Scientist: The target is 5-carboxymethyl-2-hydroxymuconate Delta-isomerase from Cohaesibacter, and the binder is a nanobody.

Target sequence: MPHMIITYAREIEDKTDIKALVKSVWDTAEKSGLFTPAAIKSRALPVDAFVTGGTYKPFVHIDAKMFAGRTVEQKQTLIAALRETVSAAVGSGVSVSVEAIDMDKACYTKN

Starting nanobody: DVQLQASGGGSVQAGGSLRLSCVASQNIDSFNFVGWYRQVPGSQRERVALIYSGSINYAGSVEGRFTISRDNAKNSIYLQMNNLKPEDSAVYYCRAFDFSSYWGQGTQVTVSS

Co-folded model of the target and the binder:
Amino acid sequence: MPHMIITYAREIEDKTDIKALVKSVWDTAEKSGLFTPAAIKSRALPVDAFVTGGTYKPFVHIDAKMFAGRTVEQKQTLIAALRETVSAAVGSGVSVSVEAIDMDKACYTKN
Amino acid sequence: DVQLQASGGGSVQAGGSLRLSCVASQNIDSFNFVGWYRQVPGSQRERVALIYSGSINYAGSVEGRFTISRDNAKNSIYLQMNNLKPEDSAVYYCRAFDFSSYWGQGTQVTVSS
């Protein structure tokens, strides 16, 4: 059920292996112990047009979507680890942010 | 309780080479990423080289001069540093990450003109 949705400035592809980044995010989510590994989905979406702080500083943002019921501490620990995973891969010249987003289990389905 | 032991630092003249080693107390395959960082006094640690998910990333200032590698059988990570410059002088730390961050104790590299 959890979805790790990575939105990233396209230019990051020049110095970062995006497939490896997606895998690293999956690995961090798996090691959190919060999720059944088979249920974890990780993906990346490039963005061609953006402005950050009135400039064009590249960025990466993760929406970490999961079922409600985890504590604030669990979410904070996870999103800090995800931020660190991405920051290490992309380097200090890239703005990195992560948000934990609760999903309503009653409004979710899969096969 | 991951232990990382860094070694191989020293003094060298500009243009010289050094090879850093970092031995882990457990299988380095278990980490999401492993790598080398460096720090000069008064600054934050900066990424030098990283291995993550089958990919390698270098800081732009060292690309083409430094090579990171690993030897899983020896639980070791290496940094081959060629064509060293005075601005490469720093304490070099190895790092491993698997949801928590583990750091070696550091090894000093000093490059003189």

Where is the site?

Colleague: It is a mostly helical surface, within target stretches Lys15 to Ser32 and Thr77 to Gly91. Numbering is sequential along each chain, without an antibody scheme. Every structure and effect on binding here is computed rather than measured.

Scientist: Each step alters the incumbent, the best nanobody so far. What does p.Tyr52Asn do?

Colleague: Tyr52, in CDR2, rests against target Ala20 and Ala89. Predicted affinity falls sharply. No reliable pose emerges, but asparagine is probably too small and polar to cover those alanines.

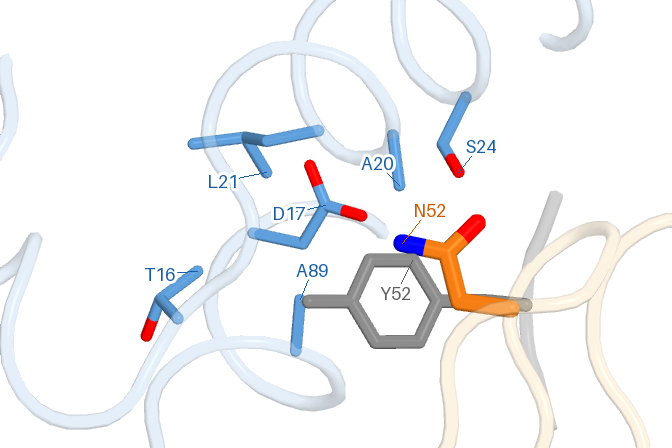
The p.Tyr52Asn variant is overlaid on the earlier pose, with the old side chain gray, the new one orange and target residues, including Ala20 and Ala89, blue. In every panel, a dashed line is a polar contact in that particular model; only those that persist from model to model count as bonds in the text.

Scientist: And p.Phe97Ser, in CDR3?

Colleague: Phe97 lies against target Ala81 and Glu84. The modelled interface deteriorates greatly. Serine's contacts are uncertain, though it presumably leaves bare the helix surface that the ring covers.

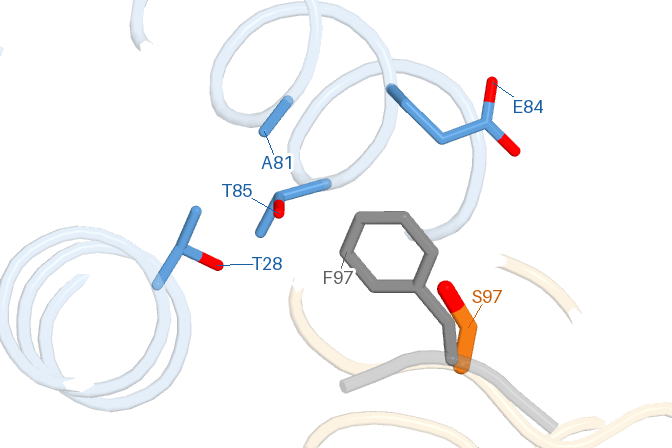
Target Ala81, Glu84 and Thr85 appear beside p.Phe97Ser.

Scientist: What about p.Phe99Lys, in the same loop?

Colleague: Phe99 touches target Thr28, Lys31, Ser32, Thr77, Leu78 and Ala81. The substitution is computed to be strongly unfavorable, with no dependable pose. Partly burying a positive charge near target Lys31 may be the cost.

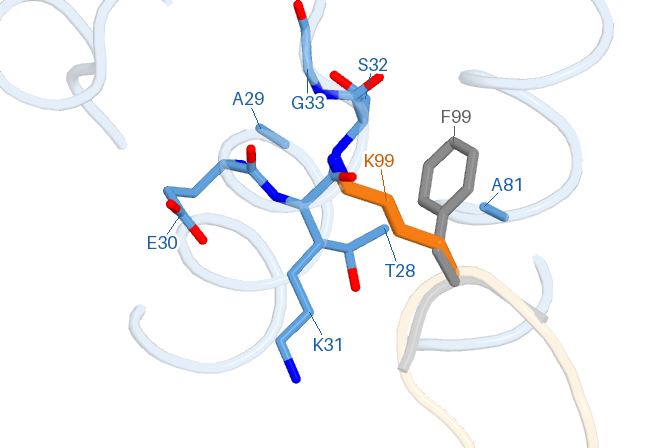
An overlay on the earlier pose shows p.Phe99Lys near target Lys31 and Ser32.

Scientist: How does p.Phe97Asn fare?

Colleague: This replaces the ring lying on target Ala81 and Glu84, and is predicted to impair binding. The amide cannot be placed with confidence. Like serine, it is probably a poor substitute for a broad nonpolar face.

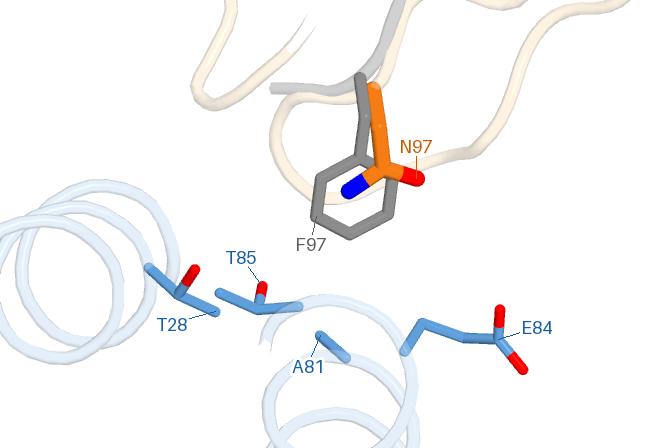
Here p.Phe97Asn appears with target Ala81 and Glu84.

Scientist: What happens with p.Leu50Tyr?

Colleague: Leu50, in CDR2, contacts target Ala88. Predicted affinity drops steeply. The pose is unresolved, but tyrosine may be too bulky for this space.

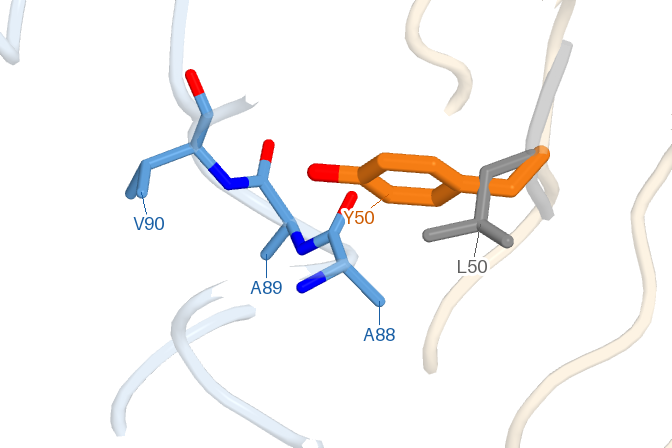
Laid onto the earlier pose, p.Leu50Tyr appears with target Ala88, Ala89 and Val90.

Scientist: And p.Asn57Val?

Colleague: Asn57, also in CDR2, hydrogen-bonds to the backbone of target Ala89. The modelled interface improves, making this the incumbent. Valine only grazes target Lys15 and Ala89. Binder Ser53 gains a hydrogen bond to the backbone of target Ser24, while binder Asp98 leaves target Lys31. The benefit may be indirect, through how the loop sits.

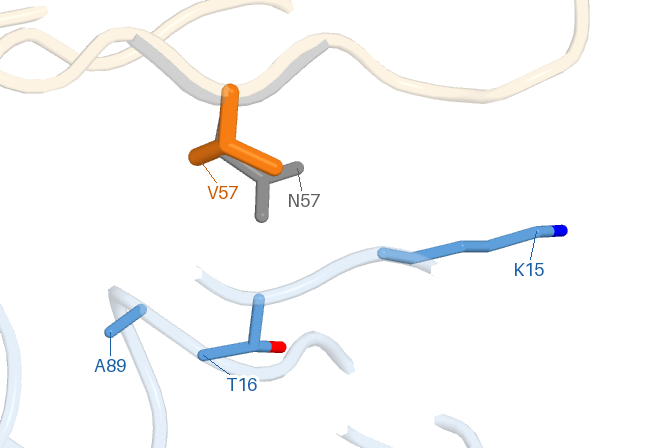
Target Lys15, Thr16 and Ala89 accompany p.Asn57Val.

Scientist: With Val57 in place, what does p.Tyr52Arg do?

Colleague: Tyr52 now hydrogen-bonds to the backbone of target Asp17, besides covering Ala20 and Ala89. The substitution is predicted to impair binding severely and yields no trustworthy pose. Despite the nearby aspartate, a flexible cation seems unable to replace the ring.

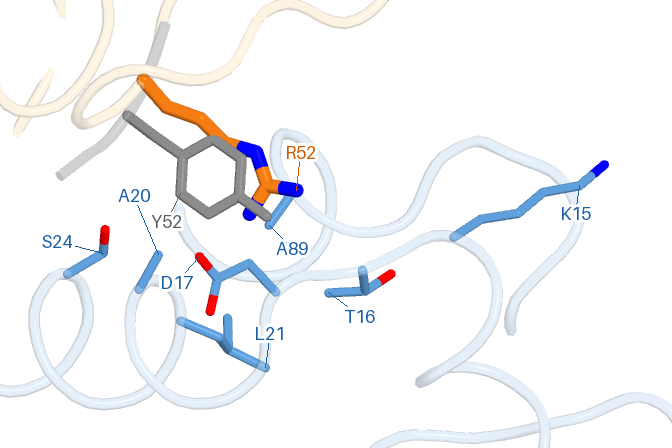
This view shows p.Tyr52Arg with target Asp17, Ala20 and Ala89.

Scientist: What about p.Arg95Gln?

Colleague: Arg95, in CDR3, lies against target Glu84 and forms a salt bridge with it. Predicted affinity is essentially unchanged, so the incumbent stays. Glutamine just brushes Glu84. Binder Asp98 regains target Lys31, and binder Ser55 loses a hydrogen bond to target Asp17. The salt bridge appears dispensable.

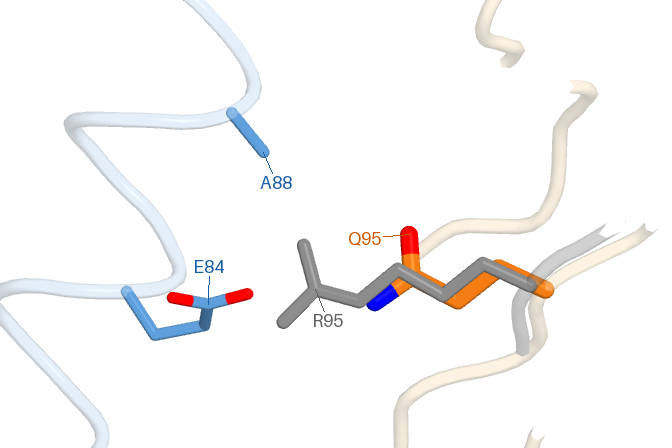
Target Glu84 and Ala88 are drawn with p.Arg95Gln.

Scientist: And p.Ser55Asp, in CDR2?

Colleague: Ser55 touches and hydrogen-bonds to target Asp17. The modelled interface deteriorates markedly. There is no reliable pose, but repulsion between the aspartates is a likely cause.

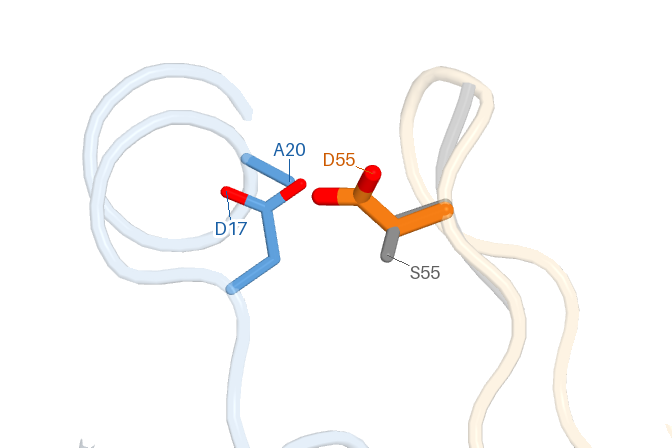
An overlay on the earlier pose places p.Ser55Asp by target Asp17 and Ala20.

Scientist: How about p.Arg95Asp?

Colleague: This removes the arginine paired with target Glu84, and is computed to be highly unfavorable. The new contacts are uncertain. Since neutral glutamine is tolerated, the trouble probably comes from putting one acid opposite another.

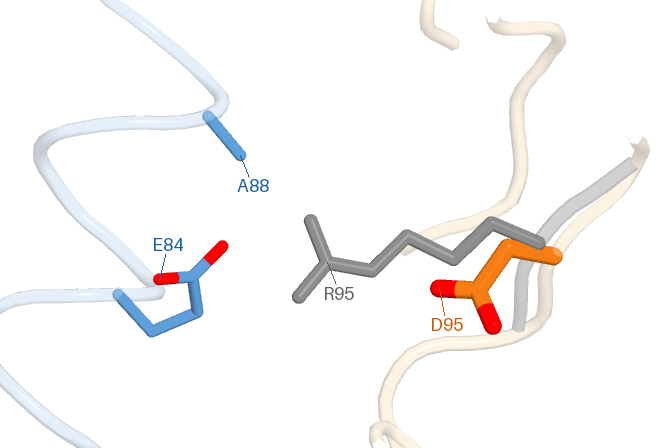
On the earlier pose, p.Arg95Asp is superimposed near target Glu84 and Ala88.

Scientist: What does p.Ser53Met change?

Colleague: Ser53, in CDR2, nestles against target Ala20 and Lys23, hydrogen-bonding to the Ser24 side chain and the backbones of Ala20 and Ser24. Predicted affinity falls a long way, without a convincing pose. Methionine lacks the hydroxyl and likely crowds the helix.

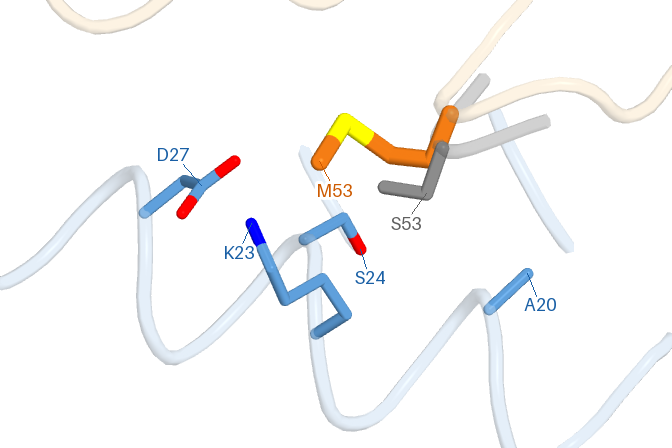
Target Ala20, Lys23 and Ser24 appear around p.Ser53Met.

Scientist: And p.Phe99Tyr?

Colleague: Phe99 spans target Thr28, Lys31 and Ser32 on one side and Thr77, Leu78 and Ala81 on the other. The substitution is predicted to impair binding greatly. Tyrosine's placement is unclear, but its hydroxyl may find neither room nor a partner.

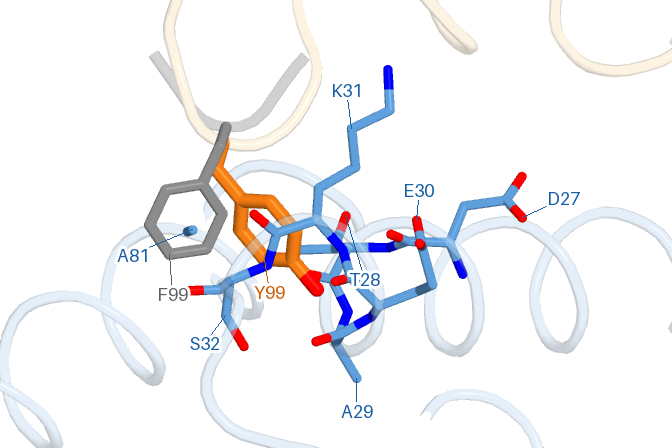
Overlaid on the earlier pose, p.Phe99Tyr appears with target Thr28, Lys31, Ser32 and Ala81.

Scientist: What about p.Leu50Phe?

Colleague: Leu50 sits against target Ala88. The modelled interface deteriorates. Phenylalanine keeps that contact, and binder Asp98 regains target Lys31. However, binder Tyr52 and Ser53 lose hydrogen bonds to the target backbone at Asp17 and Ser24, respectively, and binder Arg95 fits less closely against target Glu84. The ring may nudge its neighbors out of position.

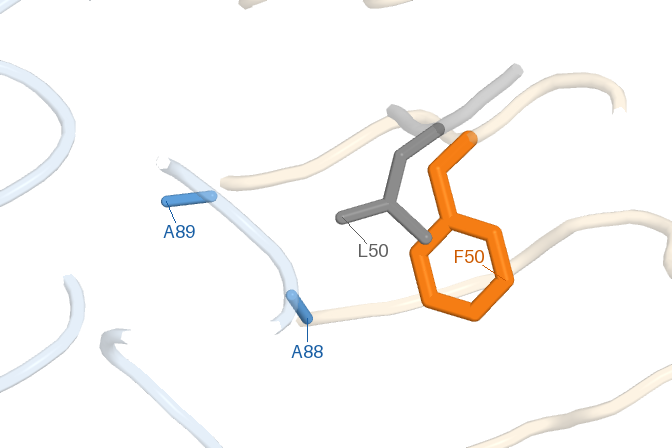
Here p.Leu50Phe is shown beside target Ala88 and Ala89.

Scientist: How does p.Asn32Val fare, in CDR1?

Colleague: Asn32 touches target Asp27 and hydrogen-bonds to Thr28. Predicted affinity rises, and Val32 joins Val57 in the incumbent. Valine lies against target Ser24 and Asp27. Binder Phe33 gains target Thr85 and Ala89, and binder Phe97 gains target Ala88. Closer nonpolar packing may outweigh the hydrogen bonds lost, which include those from binder Tyr52 and Ser55 to target Asp17 and from binder Ser53 to the target Ser24 backbone.

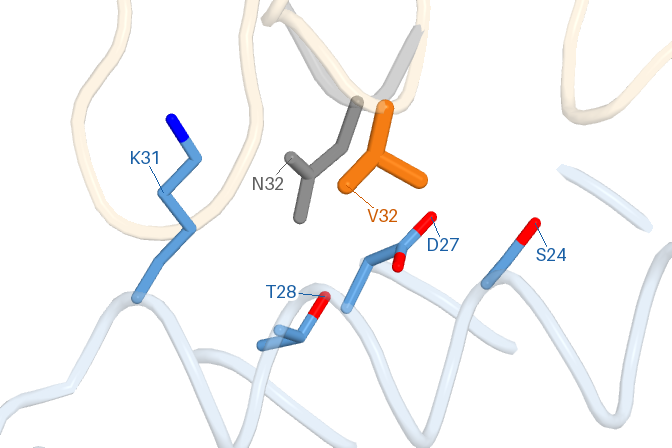
Target Ser24, Asp27, Thr28 and Lys31 frame p.Asn32Val.

Scientist: On that background, what does p.Ser53Lys do?

Colleague: Ser53 still contacts target Ala20 and Lys23 and hydrogen-bonds to Ser24. Lysine is computed to be very unfavorable, leaving the pose undetermined. Its length and its charge near target Lys23 could both contribute.

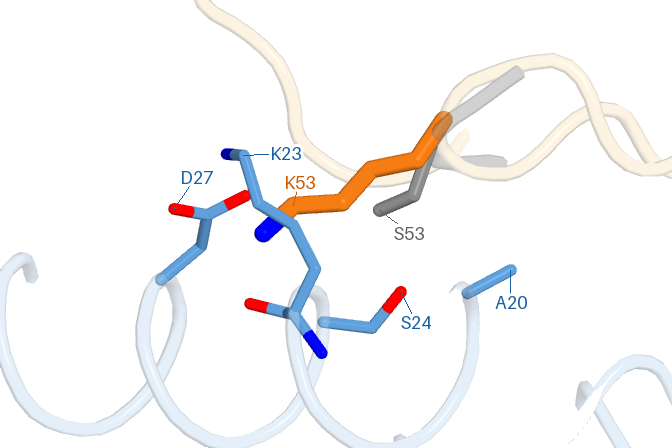
An overlay on the earlier pose shows p.Ser53Lys with target Lys23 and Ser24.

Scientist: And p.Ser53Leu?

Colleague: The same serine contacts with target Ala20, Lys23 and Ser24 are involved. Predicted affinity plunges, and no credible pose results. Together with methionine and lysine, leucine suggests that this position needs small size, a hydroxyl or both.

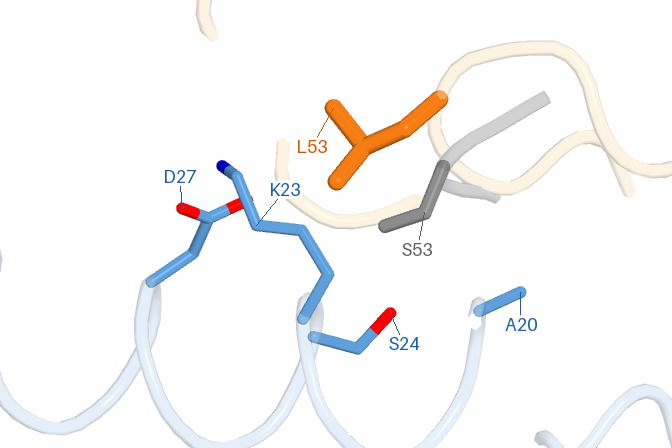
This view shows p.Ser53Leu beside target Ala20, Lys23 and Ser24.

Scientist: What happens with p.Ser55Tyr?

Colleague: In this incumbent, Ser55 simply touches target Asp17. The modelled interface deteriorates severely. Tyrosine hydrogen-bonds to target Asp17 and lies against it and Ala20, but binder Ser53 loses its hydrogen bond to target Ser24. That loss may matter, though the contacts hardly explain so large a decline.

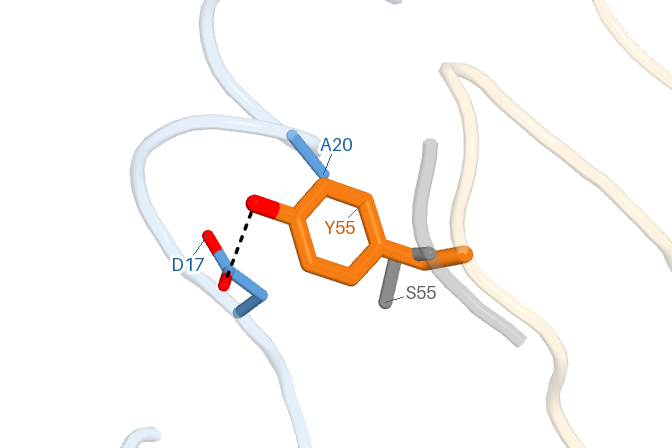
Target Asp17 and Ala20 accompany p.Ser55Tyr.

Scientist: What about p.Leu50Tyr with both valines present?

Colleague: Leu50 still meets target Ala88. The substitution is again computed to be strongly unfavorable, with no dependable pose. Phenylalanine also fares worse than leucine, so an aromatic ring probably fits poorly here.

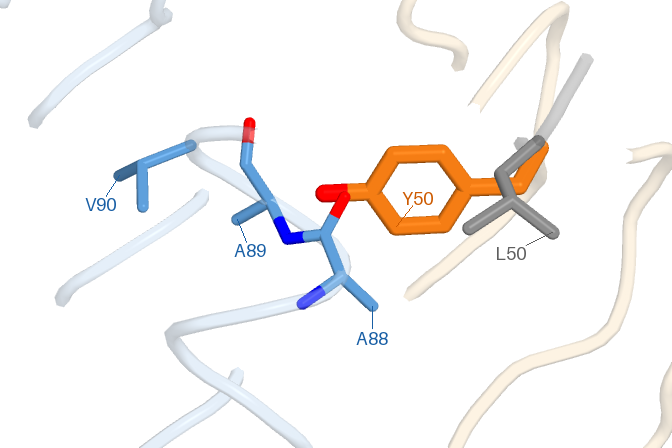
Here p.Leu50Tyr is drawn with target Ala88, Ala89 and Val90.

Scientist: And p.Phe99Leu?

Colleague: Phe99 now touches target Lys31, Ser32, Thr77, Leu78 and Ala81. Leucine is predicted to improve binding and enters the incumbent. It keeps only target Lys31 and Ser32, and binder Phe33 and Phe97 give up their recent gains. Meanwhile, binder Tyr52 reaches target Leu21, and it and binder Ser53 regain hydrogen bonds to the target backbone at Asp17 and Ala20, respectively. A smaller hydrophobic side chain may let CDR2 settle closer.

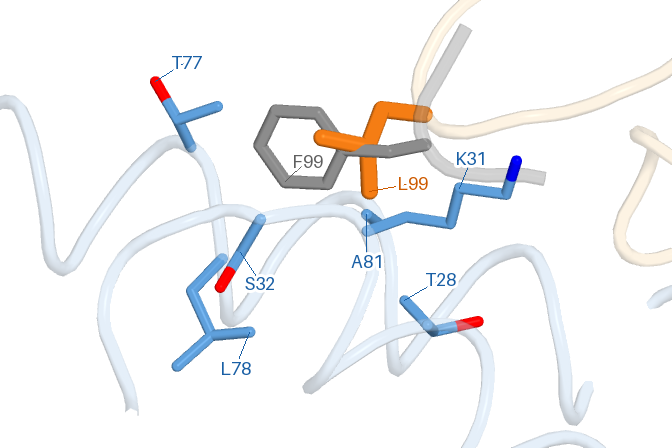
Target Lys31, Ser32, Thr77, Leu78 and Ala81 appear with p.Phe99Leu.

Scientist: Which design is best overall?

Colleague: It carries p.Asn32Val + p.Asn57Val + p.Phe99Leu. Its interface is confidently modelled, and its predicted affinity is far above that of the start.

Final sequence: DVQLQASGGGSVQAGGSLRLSCVASQNIDSFVFVGWYRQVPGSQRERVALIYSGSIVYAGSVEGRFTISRDNAKNSIYLQMNNLKPEDSAVYYCRAFDLSSYWGQGTQVTVSS

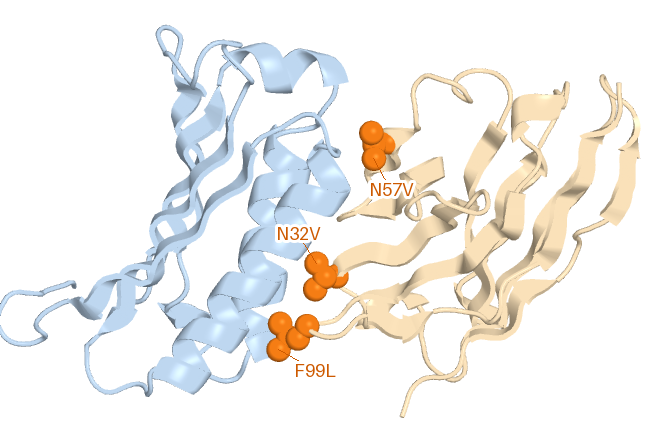
The whole final complex shows the target in pale blue and the binder in pale orange, with side chains that differ from the start as orange spheres.

Scientist: So what does this target want from a binder?

Colleague: The predictions favor aromatic rings at binder Tyr52, over target Ala20, Leu21 and Ala89, and at binder Phe97, over target Ala81 and Glu84. They favor small hydroxyl side chains at binder Ser53 and Ser55, facing target Ser24 and Asp17. Aliphatic residues do best elsewhere, with leucine at binder positions 50 and 99 and valine at 32 and 57. Position 95 accepts arginine or glutamine. Binder Ser30, Phe33 and framework Arg47 also make contacts, but no step tests them.

The predictions disfavor acids opposite target Asp17 or Glu84. On the binder, they also weigh against bulk at 53 or 55, rings at 50, lysine or tyrosine at 99, and polar replacements for the rings at 52 and 97. How well a side chain lets the whole interface fit seems to matter more than how much it touches.